A single tryptophan stands out in this site, a patch made almost entirely of loops on an LppP/LprE family lipoprotein from Glutamicibacter. All structures and binding effects here come from computation, not experiment.

Target: MAPTKPTPTVTKSSKPAQPSCGPKLTSGALTQLATKLPAPKISTGEIMDWKWDAEYADPSTYDECAALSWVTFPIEGATGSSPYIIALFHKGKYLGVATRTTFGFFPQVVRVDDAQLKVTYTYAKDGDSNAGASGRAVSTYSWDLNTQSVKHHGAFPPGYAQ

Starting minibinder: MLKIYRRKNLRSSFADEVVWVRLKNKKGNEFILEVYKDEYGFGFIEFYEKGSGRPSFRWKLSKDVNLEEVIRYYFENKLKPLGFELIER

Structure prediction before any mutation:
């Protein structure tokens, strides 16, 4: 039986201070996370048995002290247009992934502030090649203190259910 | 006539310049053959069915290859004999 992890209640007051930061992200922790991410789901809706590549995930985007930080994973054998997935963290705690469908193309993620990210997704418009993909869809992700969750605003590439 | 599409100055992409052709196989499924140059000047050739998520093949070429010359050669000598046809607009 796995140990029960304490889950804080939504409303807390007078409690001892929580650590302001989470743990450093080790390469071992990154590798373990890659095995637990949802499998790639491509534009046809098919779920593929391709693996996420922790070796080529950039850990420098993780910030154990930030209200919102991220790590982007390529698949093993990635190309510039293959699936990528964005893992999200709140002060080092893994929250899940940014999208239900795994979009192709490396997403451009920019930190707006401690609690907010701007993501620009690339997509191939009708008639584009992958290398010539000209479509852009802009999303924001924000940590919401009131709900203790990530809020999404903006657009995703067309033709995908989220 | 081989219709070659081209795009240059791909600022936020993995390629600086690309040429491509649109093809169909005997069953009518759409494929793309593309030749592109990365930020370091190396050429690549990729062939894929649209929507697949991975190319059927991807090869690195030498630096500074003529993209249009490569794509013409590969289509005419490698794909056309296998039954791939250009998609008309």

Each variant mutates the incumbent, the best binder so far, and is compared with it.

## W20Y and E34P

Q: Would W20Y with E34P be a step backward?

A: Yes, predicted binding worsens greatly. The incumbent's W20, on strand 2, hydrogen-bonds to the target's G127 backbone and rests against D128 and S129. Its E34, on strand 3, hydrogen-bonds to target S129 and A131. The variant cannot be placed reliably. Proline suits strands poorly, but either mutation could be responsible.

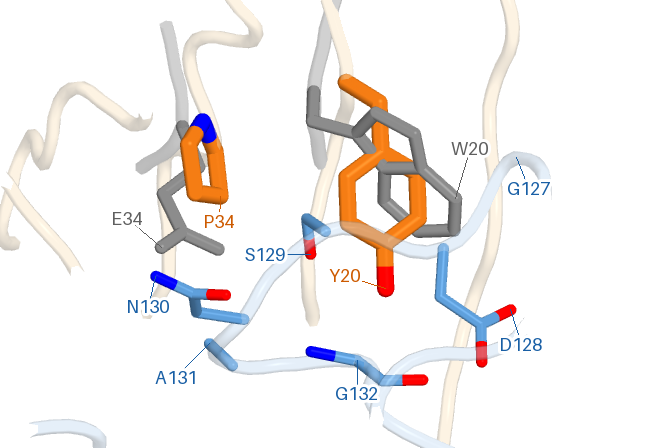
W20Y and E34P overlaid on the incumbent's pose near target G127 to G132, with old side chains gray, new ones orange and the target blue. The close-ups each come from a single predicted structure, whose polar contacts are dashed; the text goes by what most predictions agree on, which may be fewer bonds.

## R7G and Y48G

Q: Where does R7G with Y48G belong: stronger, weaker or unchanged?

A: Weaker, by prediction. Binder R7, on strand 1, forms a salt bridge with target D128 and hydrogen-bonds to the G132 backbone. Binder Y48, on strand 4, lies against target N130 and hydrogen-bonds to its backbone. Glycine replaces neither side chain's chemistry, and no dependable pose emerges.

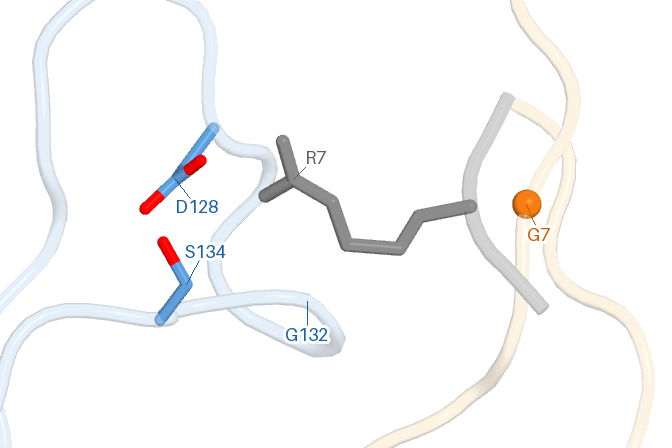
R7G with target D128, G132 and S134.

## R11E and R22L

Q: How does R11E with R22L fare against the incumbent?

A: It is predicted to fare better. Neither arginine holds a steady target contact. Now the backbone of loop residue E11 hydrogen-bonds to target R136, while L22, on strand 2, grazes target G127. Shedding positive charge near R136 may help, though credit cannot be divided. Both mutations carry forward.

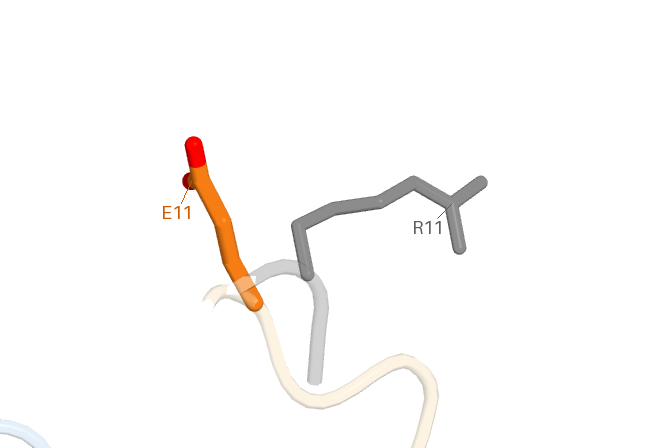
R11E, with no target residue near enough to draw.

## L22F and Y48F

Q: What do L22F and Y48F do to affinity?

A: Computed affinity drops sharply, and the pose is uncertain. Phenylalanine adds bulk where L22 brushes target G127, and lacks the hydroxyl through which Y48 bonds to target N130. Either could matter.

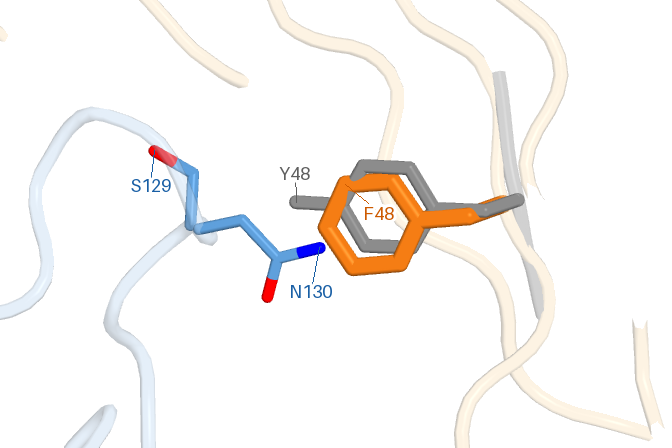
Y48F overlaid on the incumbent's pose, with target S129 and N130.

## L10H and N77K

Q: What's the binding verdict on L10H with N77K?

A: Favorable, with stronger binding expected. Loop residue L10 only skims target A131 and G132, whereas H10 hydrogen-bonds to the A131 backbone and settles against G132. Binder A15 also gains contact with A131. Position 77, in the binder's helix, has no steady contact either way. Histidine's polar ring is the likelier cause, but is untested alone. Both mutations are kept.

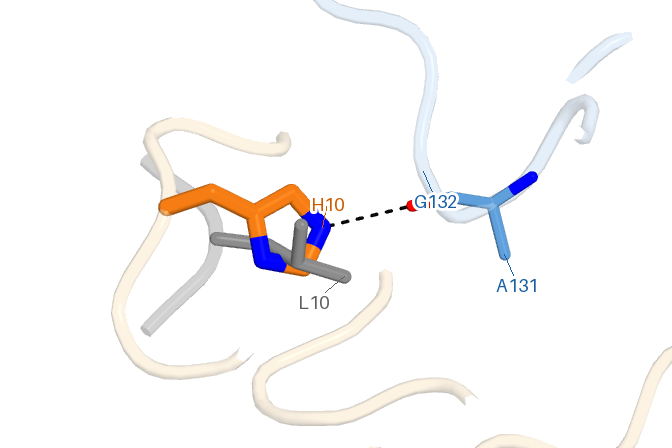
L10H with target A131 and G132.

## A15S and E34R

Q: Does A15S with E34R outperform the incumbent?

A: No, it is modelled to underperform. The binder shifts, losing the contact between its loop residue A15 and target A131, along with E34's hydrogen bonds to target S129 and A131. Arginine plausibly cannot stand in for a hydrogen-bond acceptor, though serine may contribute.

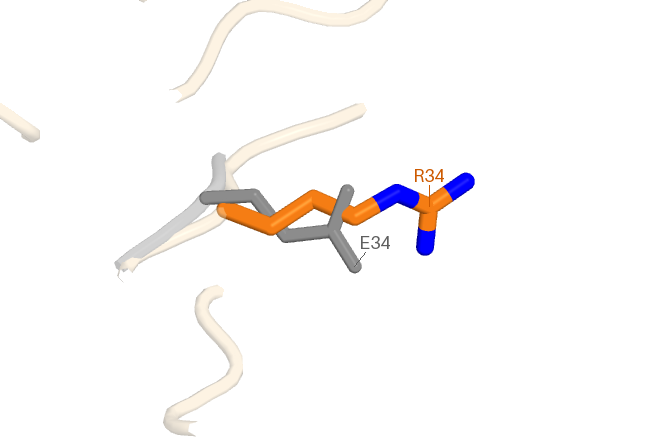
E34R, with the incumbent laid onto the variant's pose and no target residue within drawing range.

## S12W and Y36V

Q: Would S12W with Y36V set the binder back?

A: Yes, far back in predicted binding. Loop residue S12 lightly touches target A131 and R136, and Y36, on strand 3, presses on A131. In the altered pose, neither replacement keeps a steady contact. Tryptophan may crowd the loop, or valine may fall short.

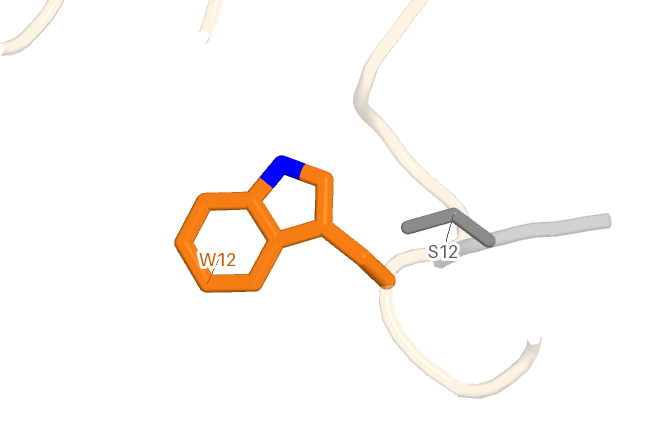
S12W, with the incumbent laid onto the variant's pose and no target residue nearby.

## Y48D

Q: Does Y48D make a stronger binder, a weaker one or no difference?

A: A much weaker one, computationally, with no trustworthy pose. This mutation isolates position 48. Aspartate is polar, but probably too short to reach the target's N130 backbone, and has no ring to pack with. Glycine and phenylalanine also lack that hydroxyl-tipped ring.

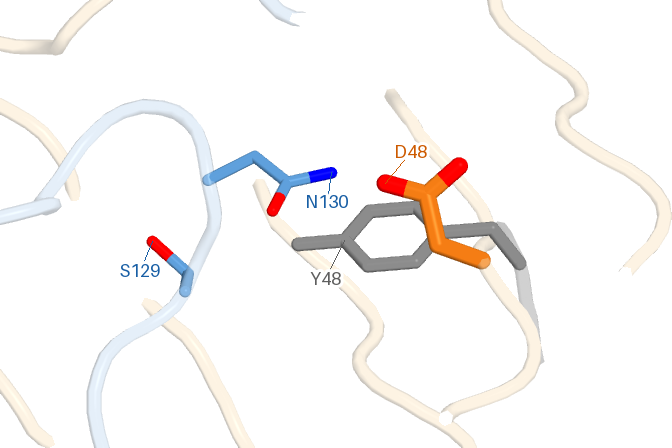
Y48D overlaid on the incumbent's pose, with target S129 and N130.

## K50R

Q: How does K50R compare?

A: Far worse, the prediction says. Binder K50, in a loop, forms a salt bridge with target D126. R50 makes no steady contact, and the pose changes. Since the charge is preserved, arginine's broader tip may be at fault, but the contacts do not settle why.

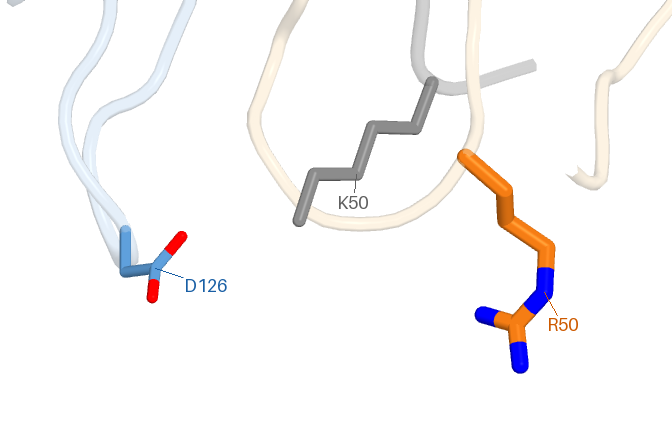
K50R with target D126.

## F14K

Q: How does F14K affect affinity?

A: Predicted affinity falls steeply. Binder F14 reaches from a loop to nestle against target G80, F105 and A131. K14 holds none of these contacts, and the binder docks differently. This largely nonpolar spot appears to suit a ring better than a flexible, charged chain.

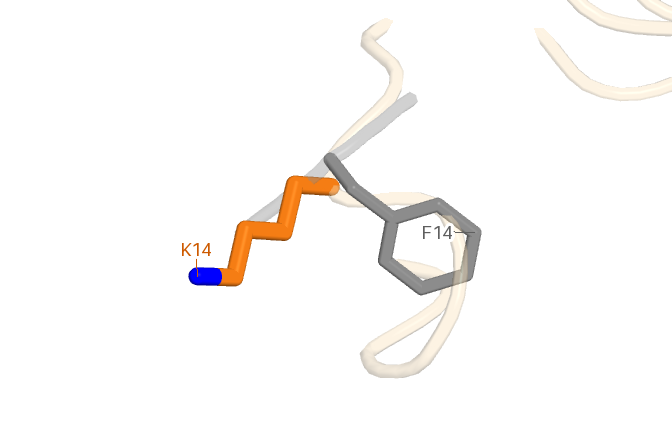
F14K, with the incumbent laid onto the variant's pose and no target residue close enough to show.

## F14Y

Q: What's the verdict on F14Y?

A: Favorable: modelled binding strengthens. Y14 keeps the packing on target G80, F105 and A131 and adds hydrogen bonds to the backbone of N130 and A131. The hydroxyl is the only addition, so those bonds probably explain the gain. This variant becomes the incumbent.

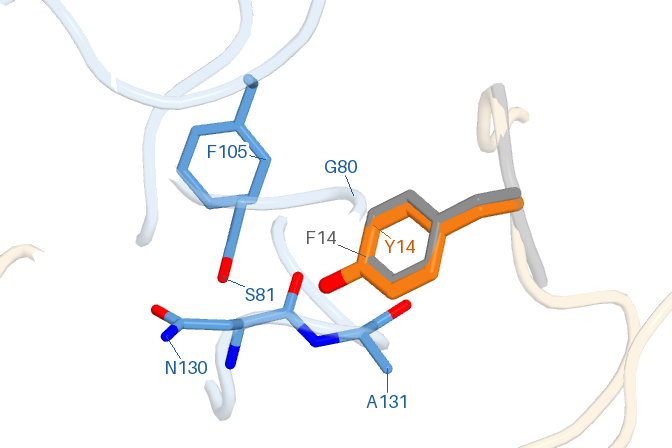
F14Y with target G80, S81, F105, N130 and A131.

## R7H and W20Q

Q: Does R7H with W20Q beat the incumbent?

A: No, its predicted binding is far weaker. The binder repositions, giving up R7's hold on target D128 and G132 and W20's on G127 to S129. Histidine is shorter than arginine and mostly neutral, while glutamine lacks a broad aromatic face. Their effects cannot be separated.

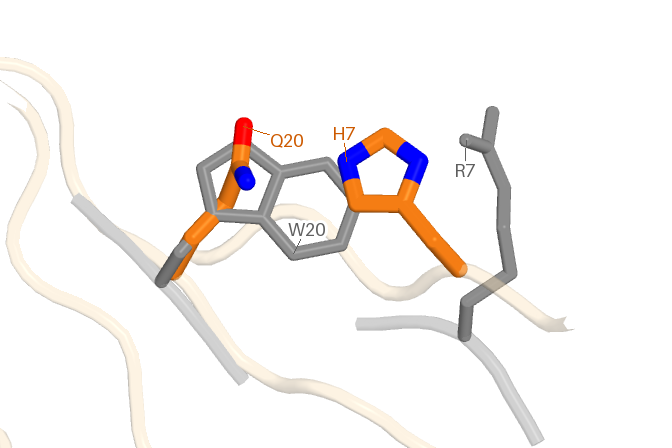
W20Q and R7H, with the incumbent laid onto the variant's pose and no target residue in range.

## R54Y and R89N

Q: Is R54Y with R89N a step backward?

A: Yes, expected binding worsens. Both positions lie in binder loops. Y54 retains R54's packing on target W50 and I75, adds G77, T79 and S82, and trades a hydrogen bond to the E76 backbone for one to G77. Binder S52 and G53 gain hydrogen bonds to target N130 and S82, respectively. However, N89 forfeits R89's salt bridge with target D126 and its contact with G127. That loss may outweigh the additions, though neither mutation is isolated.

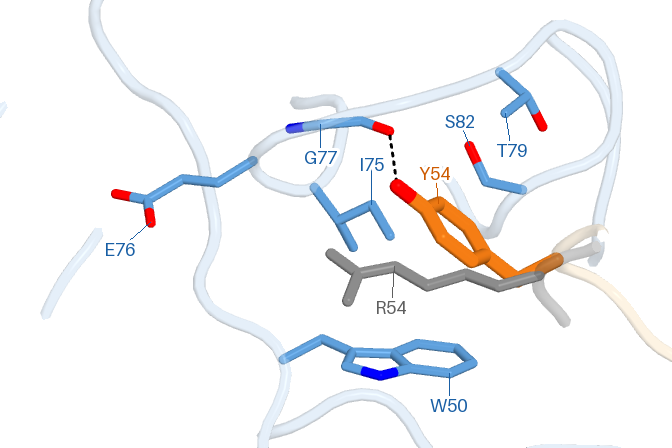
R54Y with target W50, I75, E76, G77, T79 and S82.

## W20N

Q: Which bin fits W20N: stronger, weaker or unchanged?

A: Much weaker, as computed. The pose changes, and N20 keeps none of W20's contacts with target G127, D128 and S129. Asparagine, glutamine and tyrosine can all donate hydrogen bonds, so tryptophan's size and shape seem to matter too.

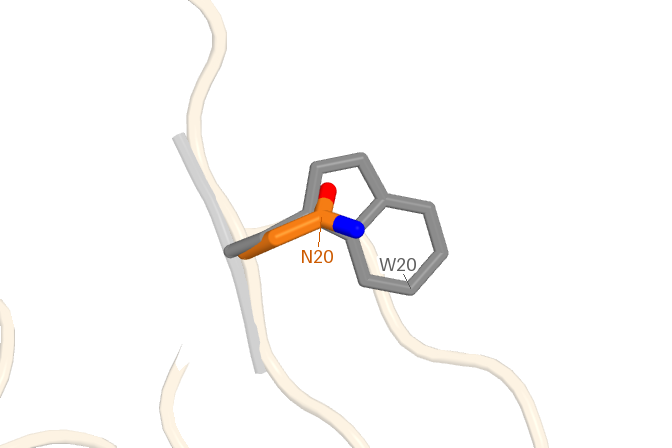
W20N, with the incumbent laid onto the variant's pose and no target residue near enough to draw.

## R7G and Y14F

Q: How does R7G with Y14F fare?

A: Far worse in prediction, without a credible pose. Y14F removes the hydroxyl that bonds to target N130 and A131, but alone it would merely restore the previous incumbent, which docks. That implicates R7G, probably through losing the hold on target D128 and G132.

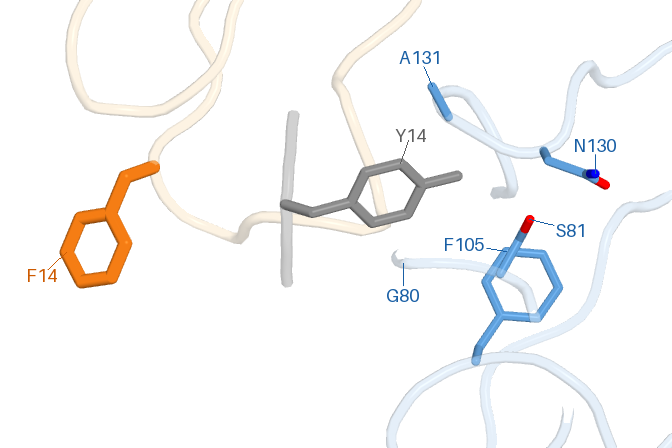
Y14F overlaid on the incumbent's pose, with target G80, S81, F105, N130 and A131.

## Y14F and Y48I

Q: What is the effect of Y14F with Y48I on affinity?

A: Modelled affinity decreases greatly. Both tyrosines that bond to the target's N130 backbone are gone, and neither replacement has a steady contact in the new pose. Since F14 keeps its contacts in earlier incumbents, Y48I probably drives the shift.

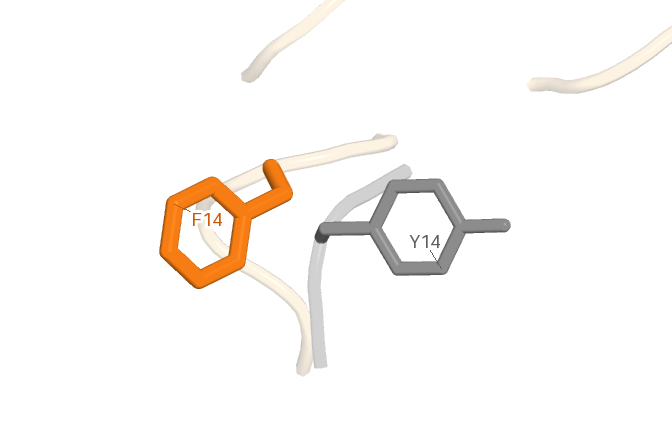
Y14F, with the incumbent laid onto the variant's pose and no target residue within drawing range.

## What this target wants

The overall best carries L10H, R11E, F14Y, R22L and N77K. It is predicted to bind far better than the start, with a confidently modelled interface.

Final binder: MLKIYRRKNHESSYADEVVWVLLKNKKGNEFILEVYKDEYGFGFIEFYEKGSGRPSFRWKLSKDVNLEEVIRYYFEKKLKPLGFELIER

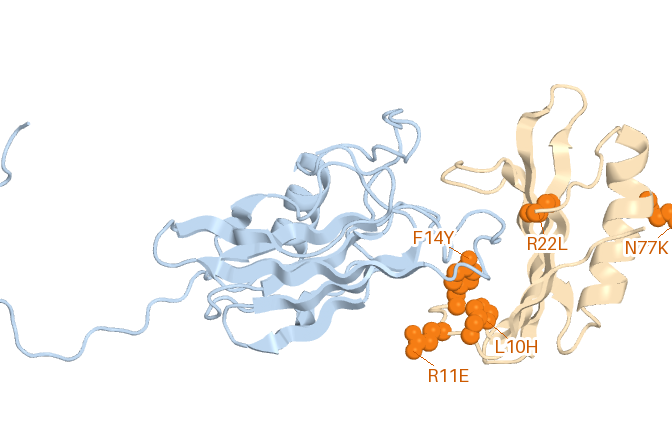
The final complex, with the target pale blue, the binder pale orange and mutated side chains as orange spheres.

The predictions favor gripping the target's D126 to G132 loop with side chains that both pack and hydrogen-bond, often to its backbone. Single mutations support the binder's W20, Y48, K50 and Y14 most directly. Paired mutations suggest keeping R7 for target D128, R89 for D126, E34 for S129 and A131, H10, A15 and Y36 around A131, and E11 near R136. Binder R54 and P55 cover the neighboring target W50, I75 and T79.

The predictions discourage shrinking the aromatic side chains, placing charge at binder positions 14 or 48, and giving up the salt bridges. Even a conservative swap such as K50R, or a variant with added contacts, can weaken computed binding.